Side-chain substitutions in a nanobody against a Thermotoga alkylhydroperoxidase

The site on this alkylhydroperoxidase, from an unclassified Thermotoga, posed a problem of mixed chemistry. Its largely helical surface set hydrophobic side chains among acidic and basic ones, so a binder had to cover nonpolar surface without stranding charges. All structures and outcomes here were computed, and no affinity was measured.

Target: MGDFELWRKTFPEVSGAVMRMRNKSFSDGAIPAKYKVLMALLVSVMEKCKPCAQSYYRKALELGATDEEIKEVFEVAITMGACISETWAREVWKYGRNIENQGESCCK

Starting nanobody: EVQLVESGGGLVQAGESLRLSCAASGSTLKLYAAGWYRQPPGKQREGVAAINAAGKITYAESVKGRFAISKANAKNTVYLQMNSLRPEDTAVYYCKVLMGMEYYWGQGTQVTVSS

Here is the predicted structure of the unmutated complex.
Amino acid sequence: MGDFELWRKTFPEVSGAVMRMRNKSFSDGAIPAKYKVLMALLVSVMEKCKPCAQSYYRKALELGATDEEIKEVFEVAITMGACISETWAREVWKYGRNIENQGESCCK
Amino acid sequence: EVQLVESGGGLVQAGESLRLSCAASGSTLKLYAAGWYRQPPGKQREGVAAINAAGKITYAESVKGRFAISKANAKNTVYLQMNSLRPEDTAVYYCKVLMGMEYYWGQGTQVTVSS
């Protein structure tokens, strides 16, 4: 019995609920299932979940995603990583500049 | 609940053909992708053929040119046409489908090819 099958047998209520959520959230709707799975791949990369990334990469290919589409997901992930770091860096620099501006001379 | 009904197996002579079917029922979930696997006597299960949602098809080298996978999305049914059968094709054949975001396996159907 595989690790995932044992998990589902051992925790049927919680794992069943997650399965129902996946089926609801990733079904074709306003956004086709392929693109929802590509979003999940993006999140998996950003959150550094290796088994998630492997699973959603495979599912993306099975839903017809091209190599080019998957490469763009990685490009978006890299760009977002840079944006997140830049946004935080600007806040820290702004905070440091405000500390410097709020300081008073100890002489008169 | 998704239910898979496999059919079309049996005993045939070498050189003959069989067509396997795998019909999914009992669900409103969409059939996105499917594949056929086989387990020869005393051996591990191996992939035979797969088809994705865009219609891209992959075959094991040992069956290329002899087997053909297809799907009928309106019927939620997957097929495997097996031509020019050989004794080494003897195995239990399983379908595996991606319905919604979960995988489901069929119960297996025996194919026996006598020389």

Numbering is sequential along each chain, rather than by an antibody scheme. The starting nanobody served as the first running best.

(1) The binder was altered by proline in place of Met101 and phenylalanine in place of Tyr103, both in CDR3. Its predicted grip was thereby loosened, and no reliable pose emerged. Met101 had lain against target Arg22, Phe26, Val37 and Leu63, its backbone hydrogen-bonding to Asn23 and Lys59. Tyr103 had hydrogen-bonded to target Arg58 and Glu62. Proline lacks a backbone NH and phenylalanine a hydroxyl, so either could have cost polar contacts.

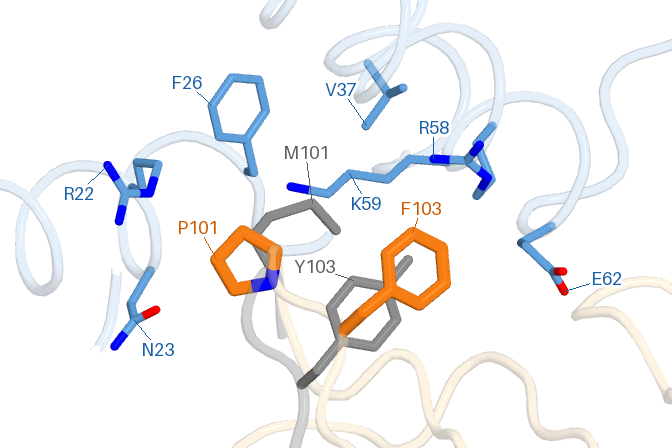
Pro101 and Phe103 with target Arg22, Phe26, Arg58 and Glu62; close-ups show old side chains gray, new ones orange and target residues blue. Dashes in these pictures mark polar contacts in a single prediction; the text counts only contacts that most of the models share.

(2) Proline in place of Ala33 (CDR1), with aspartate in place of Gly100 (CDR3), made the binder bind far worse in prediction. Binder Ala33 had rested on target Glu62, while Gly100 had only grazed target Asn23. The complex could not be modelled reliably, but either substitution may have restricted the backbone of its loop.

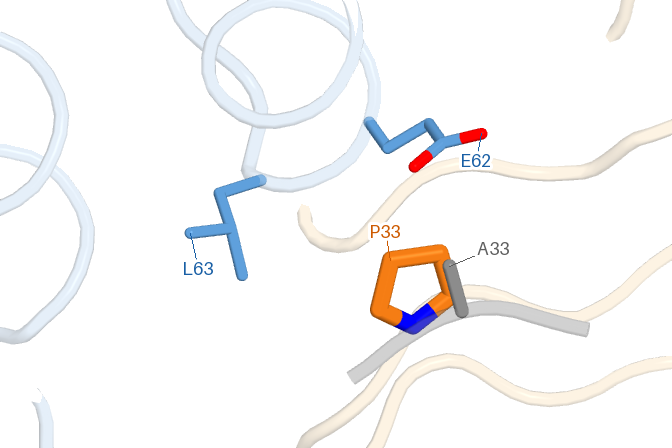
Proline in place of binder Ala33, with target Glu62 and Leu63.

(3) When arginine in place of Leu98 and glutamine in place of Glu102 were introduced into CDR3, the computed verdict was severe impairment. Glu102 had formed a salt bridge with target Arg22, and Leu98 had skirted target Glu62. The added positive charge may have been unwelcome near target Lys59, although no dependable pose supported this reading.

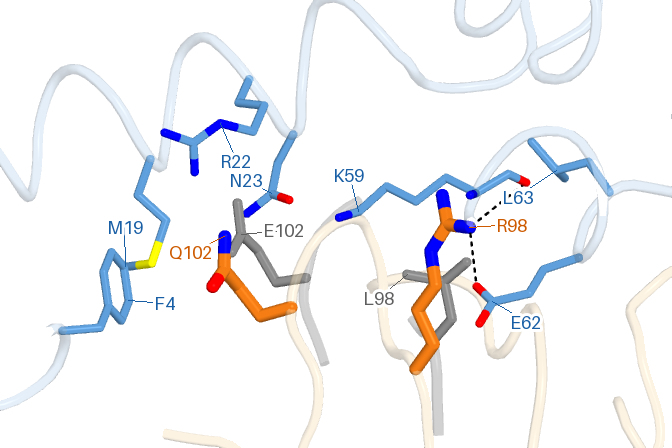
Arg98 and Gln102 with target Met19, Arg22, Lys59 and Glu62.

(4) Carrying threonine in place of Gly100 and phenylalanine in place of Met101, the nanobody was predicted to be a much weaker binder than the running best. Its placement was uncertain. A rigid ring may have fitted less well than flexible methionine against target Phe26 and Val37, or branched threonine may have distorted the loop.

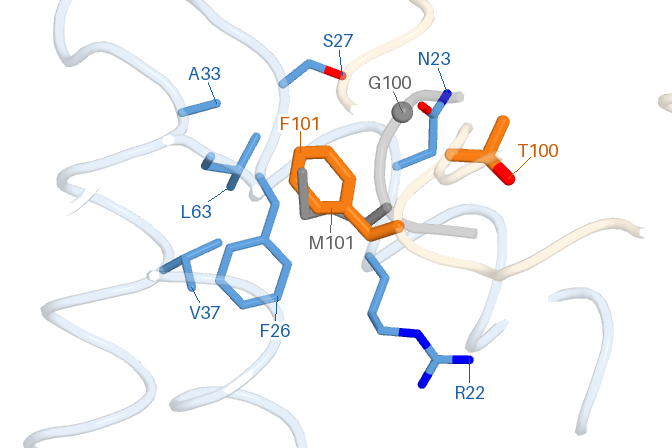
Thr100 and Phe101 with target Asn23, Phe26, Val37 and Leu63.

(5) Against the target, the variant with leucine in place of Ala53 (CDR2) and lysine in place of Leu98 performed far worse in prediction, yielding no credible pose. Ala53 had touched target Leu63 and shared a backbone-to-backbone hydrogen bond with Glu62. So close an approach may have left little room for leucine, while lysine again put a charge at position 98.

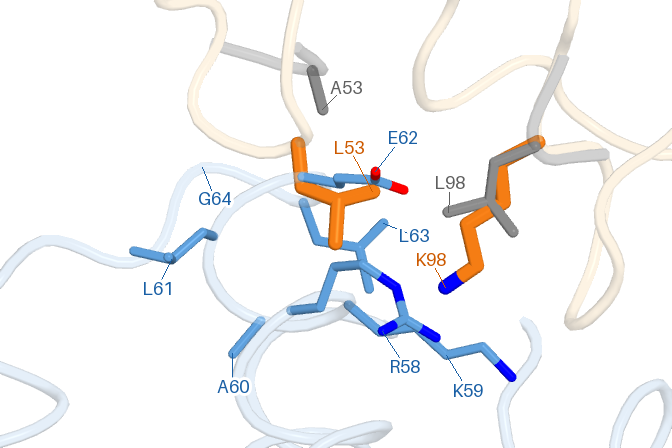
Leu53 and Lys98, laid onto the earlier design's pose, with target Lys59, Glu62 and Leu63.

(6) CDR1 was altered by tyrosine in place of Leu29 and isoleucine in place of Lys30. The predicted grip stayed about as it was, and neither substitution was retained. Tyr29 met target Asn23 as leucine had, whereas Ile30 gave up the salt bridge to target Asp28 and merely brushed that residue. The bridge therefore appeared dispensable, unless tyrosine had compensated for it.

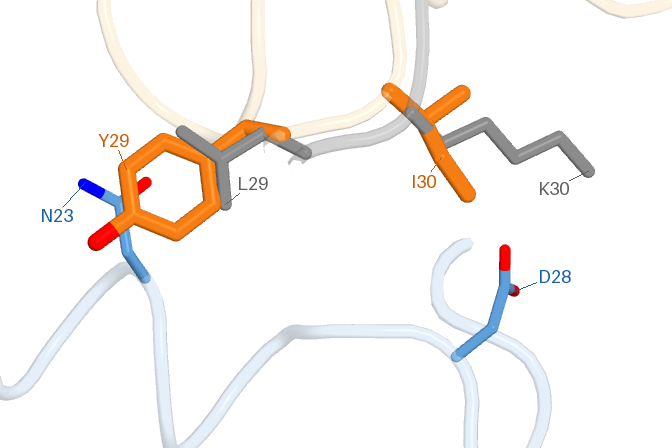
Tyr29 and Ile30 with target Asn23 and Asp28.

(7) Leucine in place of Tyr32 (CDR1), with asparagine in place of Leu98, made modelled binding much worse and left the pose unresolved. Tyr32 had covered target Asp28, Ala33 and Leu63 and hydrogen-bonded to Asp28. Both substitutions reduced nonpolar bulk, a possible reason for the loss.

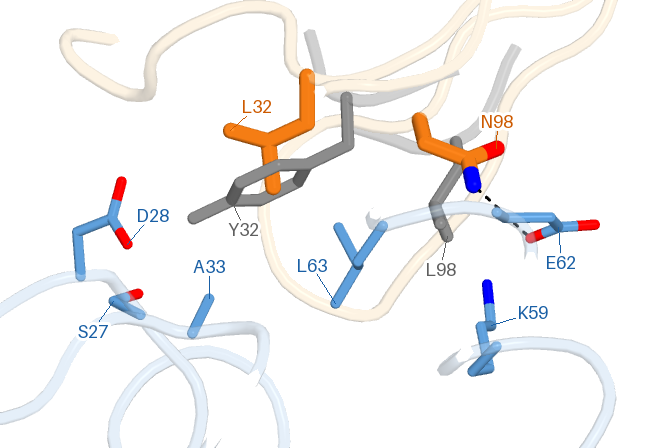
Leu32 and Asn98 with target Asp28, Ala33, Glu62 and Leu63.

(8) When tryptophan in place of Tyr32 and asparagine in place of Glu102 were introduced, the computed verdict was improvement, and this variant became the running best. Trp32 covered the same three target residues without the hydrogen bond, suggesting that ring surface mattered more than the hydroxyl. Asn102 traded the salt bridge for hydrogen bonds to target Arg22, Asn23 and the Met19 backbone. Binder Leu98 also settled against target Lys59 and Glu62, and Met101 against Lys59. Neither substitution could be credited alone.

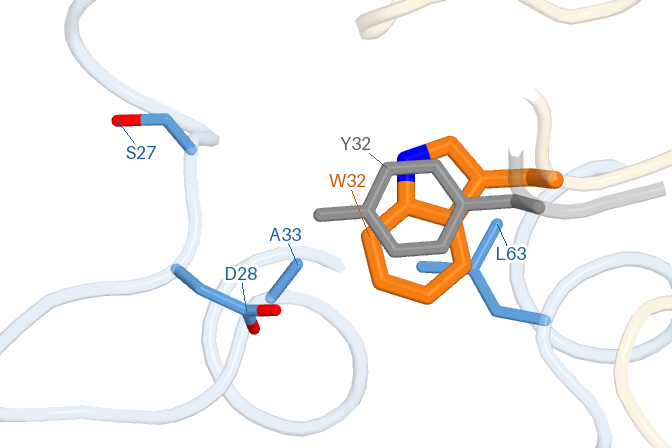
Tryptophan in place of Tyr32, with target Asp28, Ala33 and Leu63.

(9) Carrying aspartate in place of Met101 and serine in place of Asn102, the nanobody was expected to bind far more weakly than the running best. No trustworthy pose was obtained. A carboxylate would be costly to bury beside target Phe26 and Val37, and serine may have been too short to keep asparagine's hydrogen bonds.

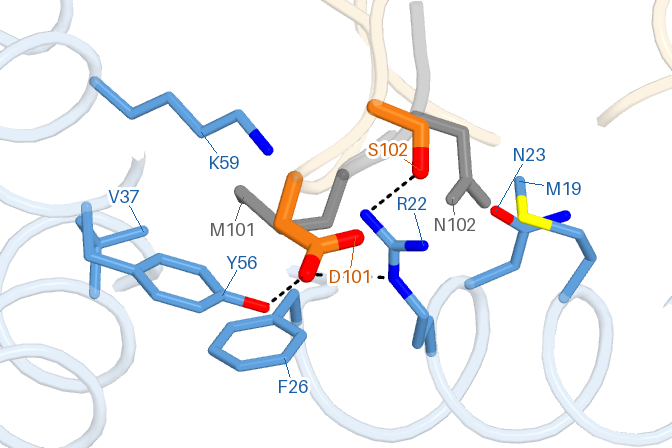
Asp101 and Ser102 with target Met19, Arg22, Phe26 and Val37.

(10) The variant with proline in place of Asn52 (CDR2) and tyrosine in place of Asn102 performed worse than the running best in prediction. Pro52 lost the hydrogen bond to the target Leu61 backbone and most contact with Glu62. Tyr102 spread across target Phe4, Met19, Arg22 and Asn23, hydrogen-bonding only to Arg22. Binder Met101 exchanged target Leu63 for Tyr56, and binder Leu98 and Tyr103 left Lys59. Because tyrosine made broad contact, proline seemed the likelier liability.

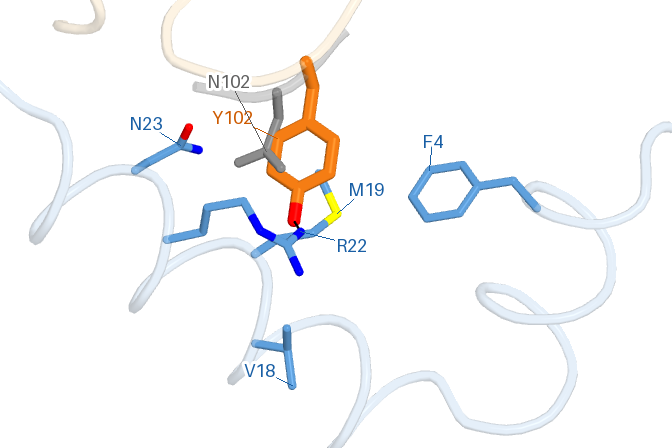
Tyrosine in place of Asn102, with target Phe4, Met19, Arg22 and Asn23.

(11) CDR3 was altered by alanine in place of Tyr103 and leucine in place of Tyr104. The predicted grip was greatly loosened, with no dependable pose. Tyr103 had lain along target Lys59 and Glu62, hydrogen-bonding to the latter, and Tyr104 had touched target Met19 and hydrogen-bonded to Asn23. The replacements offered neither rings nor hydroxyls, which probably explained the decline.

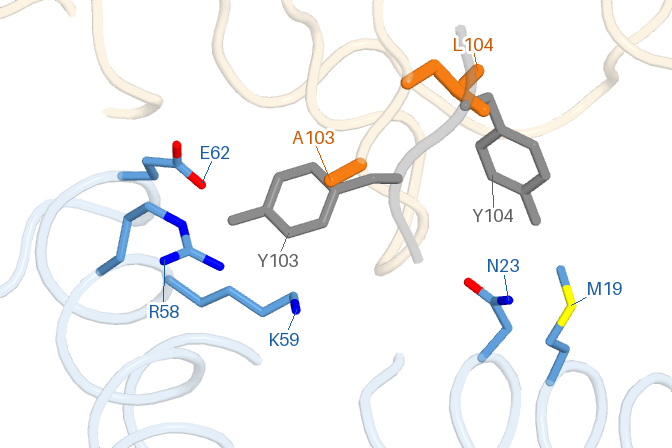
Ala103 and Leu104 with target Met19, Asn23, Lys59 and Glu62.

(12) Tryptophan in place of binder Ala33, with glutamine in place of Asn102, made the binder bind better in prediction, and both were carried forward. Trp33 rested on target Glu62, as alanine had, while Gln102 kept contact with target Met19 but none of asparagine's hydrogen bonds. Binder Trp32, Leu98 and Met101 lost contact with target Asp28, Glu62 and Lys59, respectively. These contacts did not explain the gain, though the larger ring may have buried more surface.

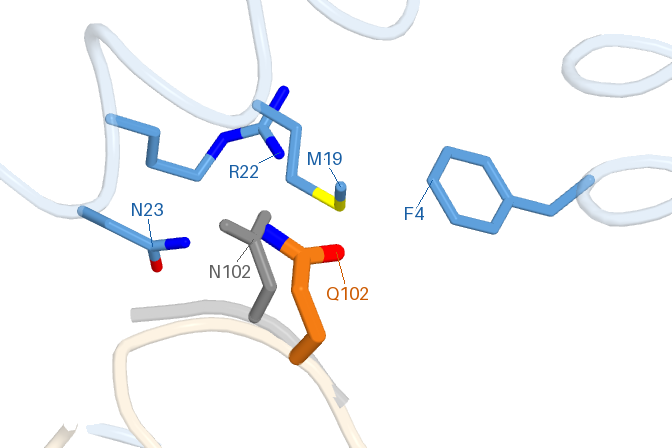
Glutamine in place of Asn102, with target Phe4, Met19, Arg22 and Asn23.

(13) When serine in place of Leu98 and arginine in place of Gly100 were introduced, the computed verdict was severe impairment. Ser98 hydrogen-bonded to target Lys59 instead of packing against it, and Arg100 met target Asn23 while its backbone bonded to Lys59. Binder Met101 regained Lys59, but both it and Leu29 lost their links to Asn23, and the salt bridge from binder Lys30 broke. The new polar contacts apparently did not repay this disturbance.

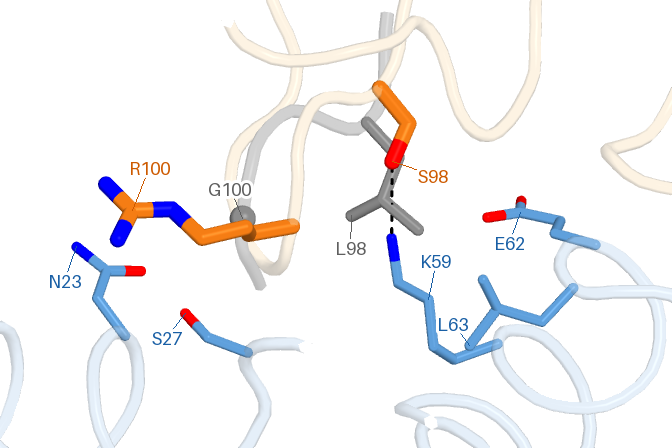
Ser98 and Arg100 with target Asn23, Lys59 and Glu62.

(14) Carrying glutamate in place of Lys30 and phenylalanine in place of Tyr103, the nanobody was modelled as a far weaker binder than the running best, with an uncertain pose. Glutamate could have repelled target Asp28, lysine's former partner, and phenylalanine could not keep the hydrogen bond to target Glu62.

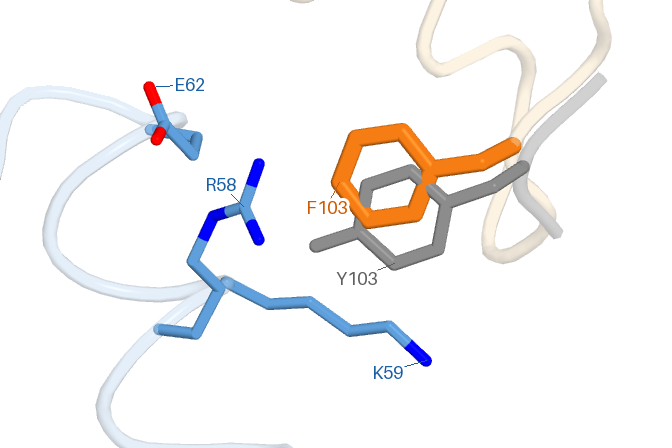
Phenylalanine in place of Tyr103, with target Arg58, Lys59 and Glu62.

(15) The variant with tyrosine in place of Ala54 (CDR2) and phenylalanine in place of Tyr103 performed far worse in prediction and could not be placed reliably. Ala54 had only skimmed target Gly64, where a ring might have crowded the loop. Phe103 had now accompanied three losses, implicating the missing hydroxyl, although it was never tested alone.

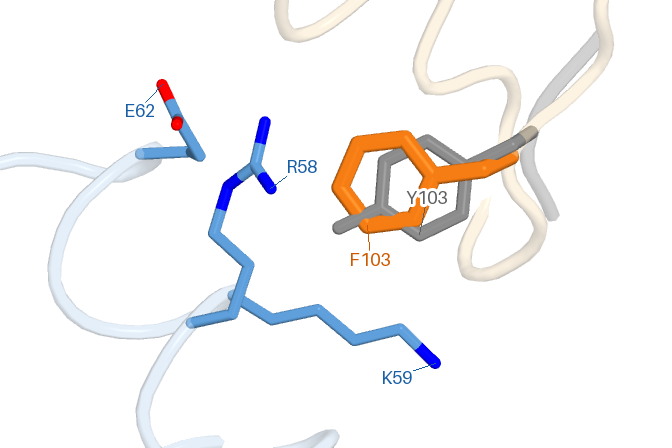
Phe103 with target Arg58, Lys59 and Glu62.

(16) CDR3 was altered by leucine in place of Met99 and tyrosine in place of Gln102. The predicted grip was thereby tightened, and both were kept. Glutamine had touched only target Met19, whereas Tyr102 also reached Phe4, Arg22 and Asn23 and hydrogen-bonded to Arg22. This pointed to tyrosine as the source of the gain, and to proline as the problem in variant 10. Neither residue at position 99 made lasting target contact, but an indirect effect remained possible.

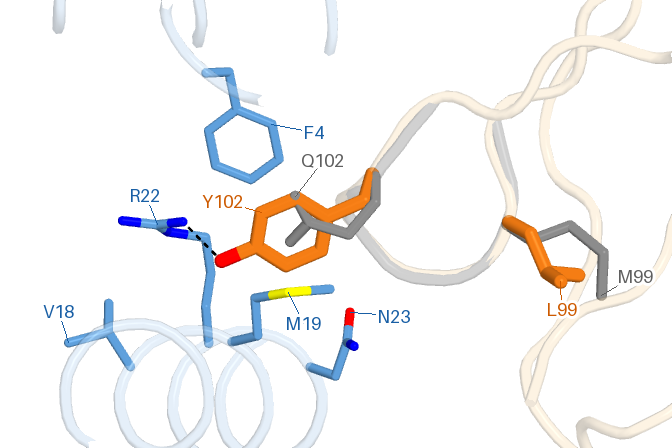
Leu99 and Tyr102 with target Phe4, Met19, Arg22 and Asn23.

Variant 16 was the best design overall, with a confidently modelled interface and predicted binding far better than at the start. It differed from the starting nanobody by Trp32, Trp33, Leu99 and Tyr102.

Final nanobody: EVQLVESGGGLVQAGESLRLSCAASGSTLKLWWAGWYRQPPGKQREGVAAINAAGKITYAESVKGRFAISKANAKNTVYLQMNSLRPEDTAVYYCKVLLGMYYYWGQGTQVTVSS

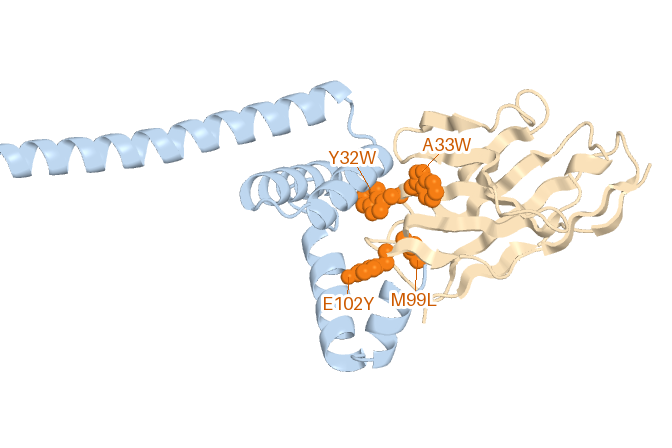
The final complex, with the target pale blue, the binder pale orange and side chains that differ from the start as orange spheres.

With the caveat that substitutions always came in pairs, the predictions favored large aromatic side chains on the binder: tryptophan at 32 against target Ala33 and Leu63, tryptophan at 33 against Glu62, and tyrosine at 102 across Phe4, Met19, Arg22 and Asn23. They favored keeping flexible, nonpolar Met101 against target Phe26 and Val37, Leu98 against Lys59, and hydroxyl-bearing Tyr103 at Glu62. Binder Asn52 and Ala53 supplied hydrogen bonds to the target backbone, and Gly100 was best left without a side chain. Neither starting salt bridge persisted in the final interface. The predictions argued against polar or charged residues at binder position 98, proline at 33, 52 or 101, acids at 30, 100 or 101, added bulk at 53 or 54, and loss of the tyrosines at 103 and 104.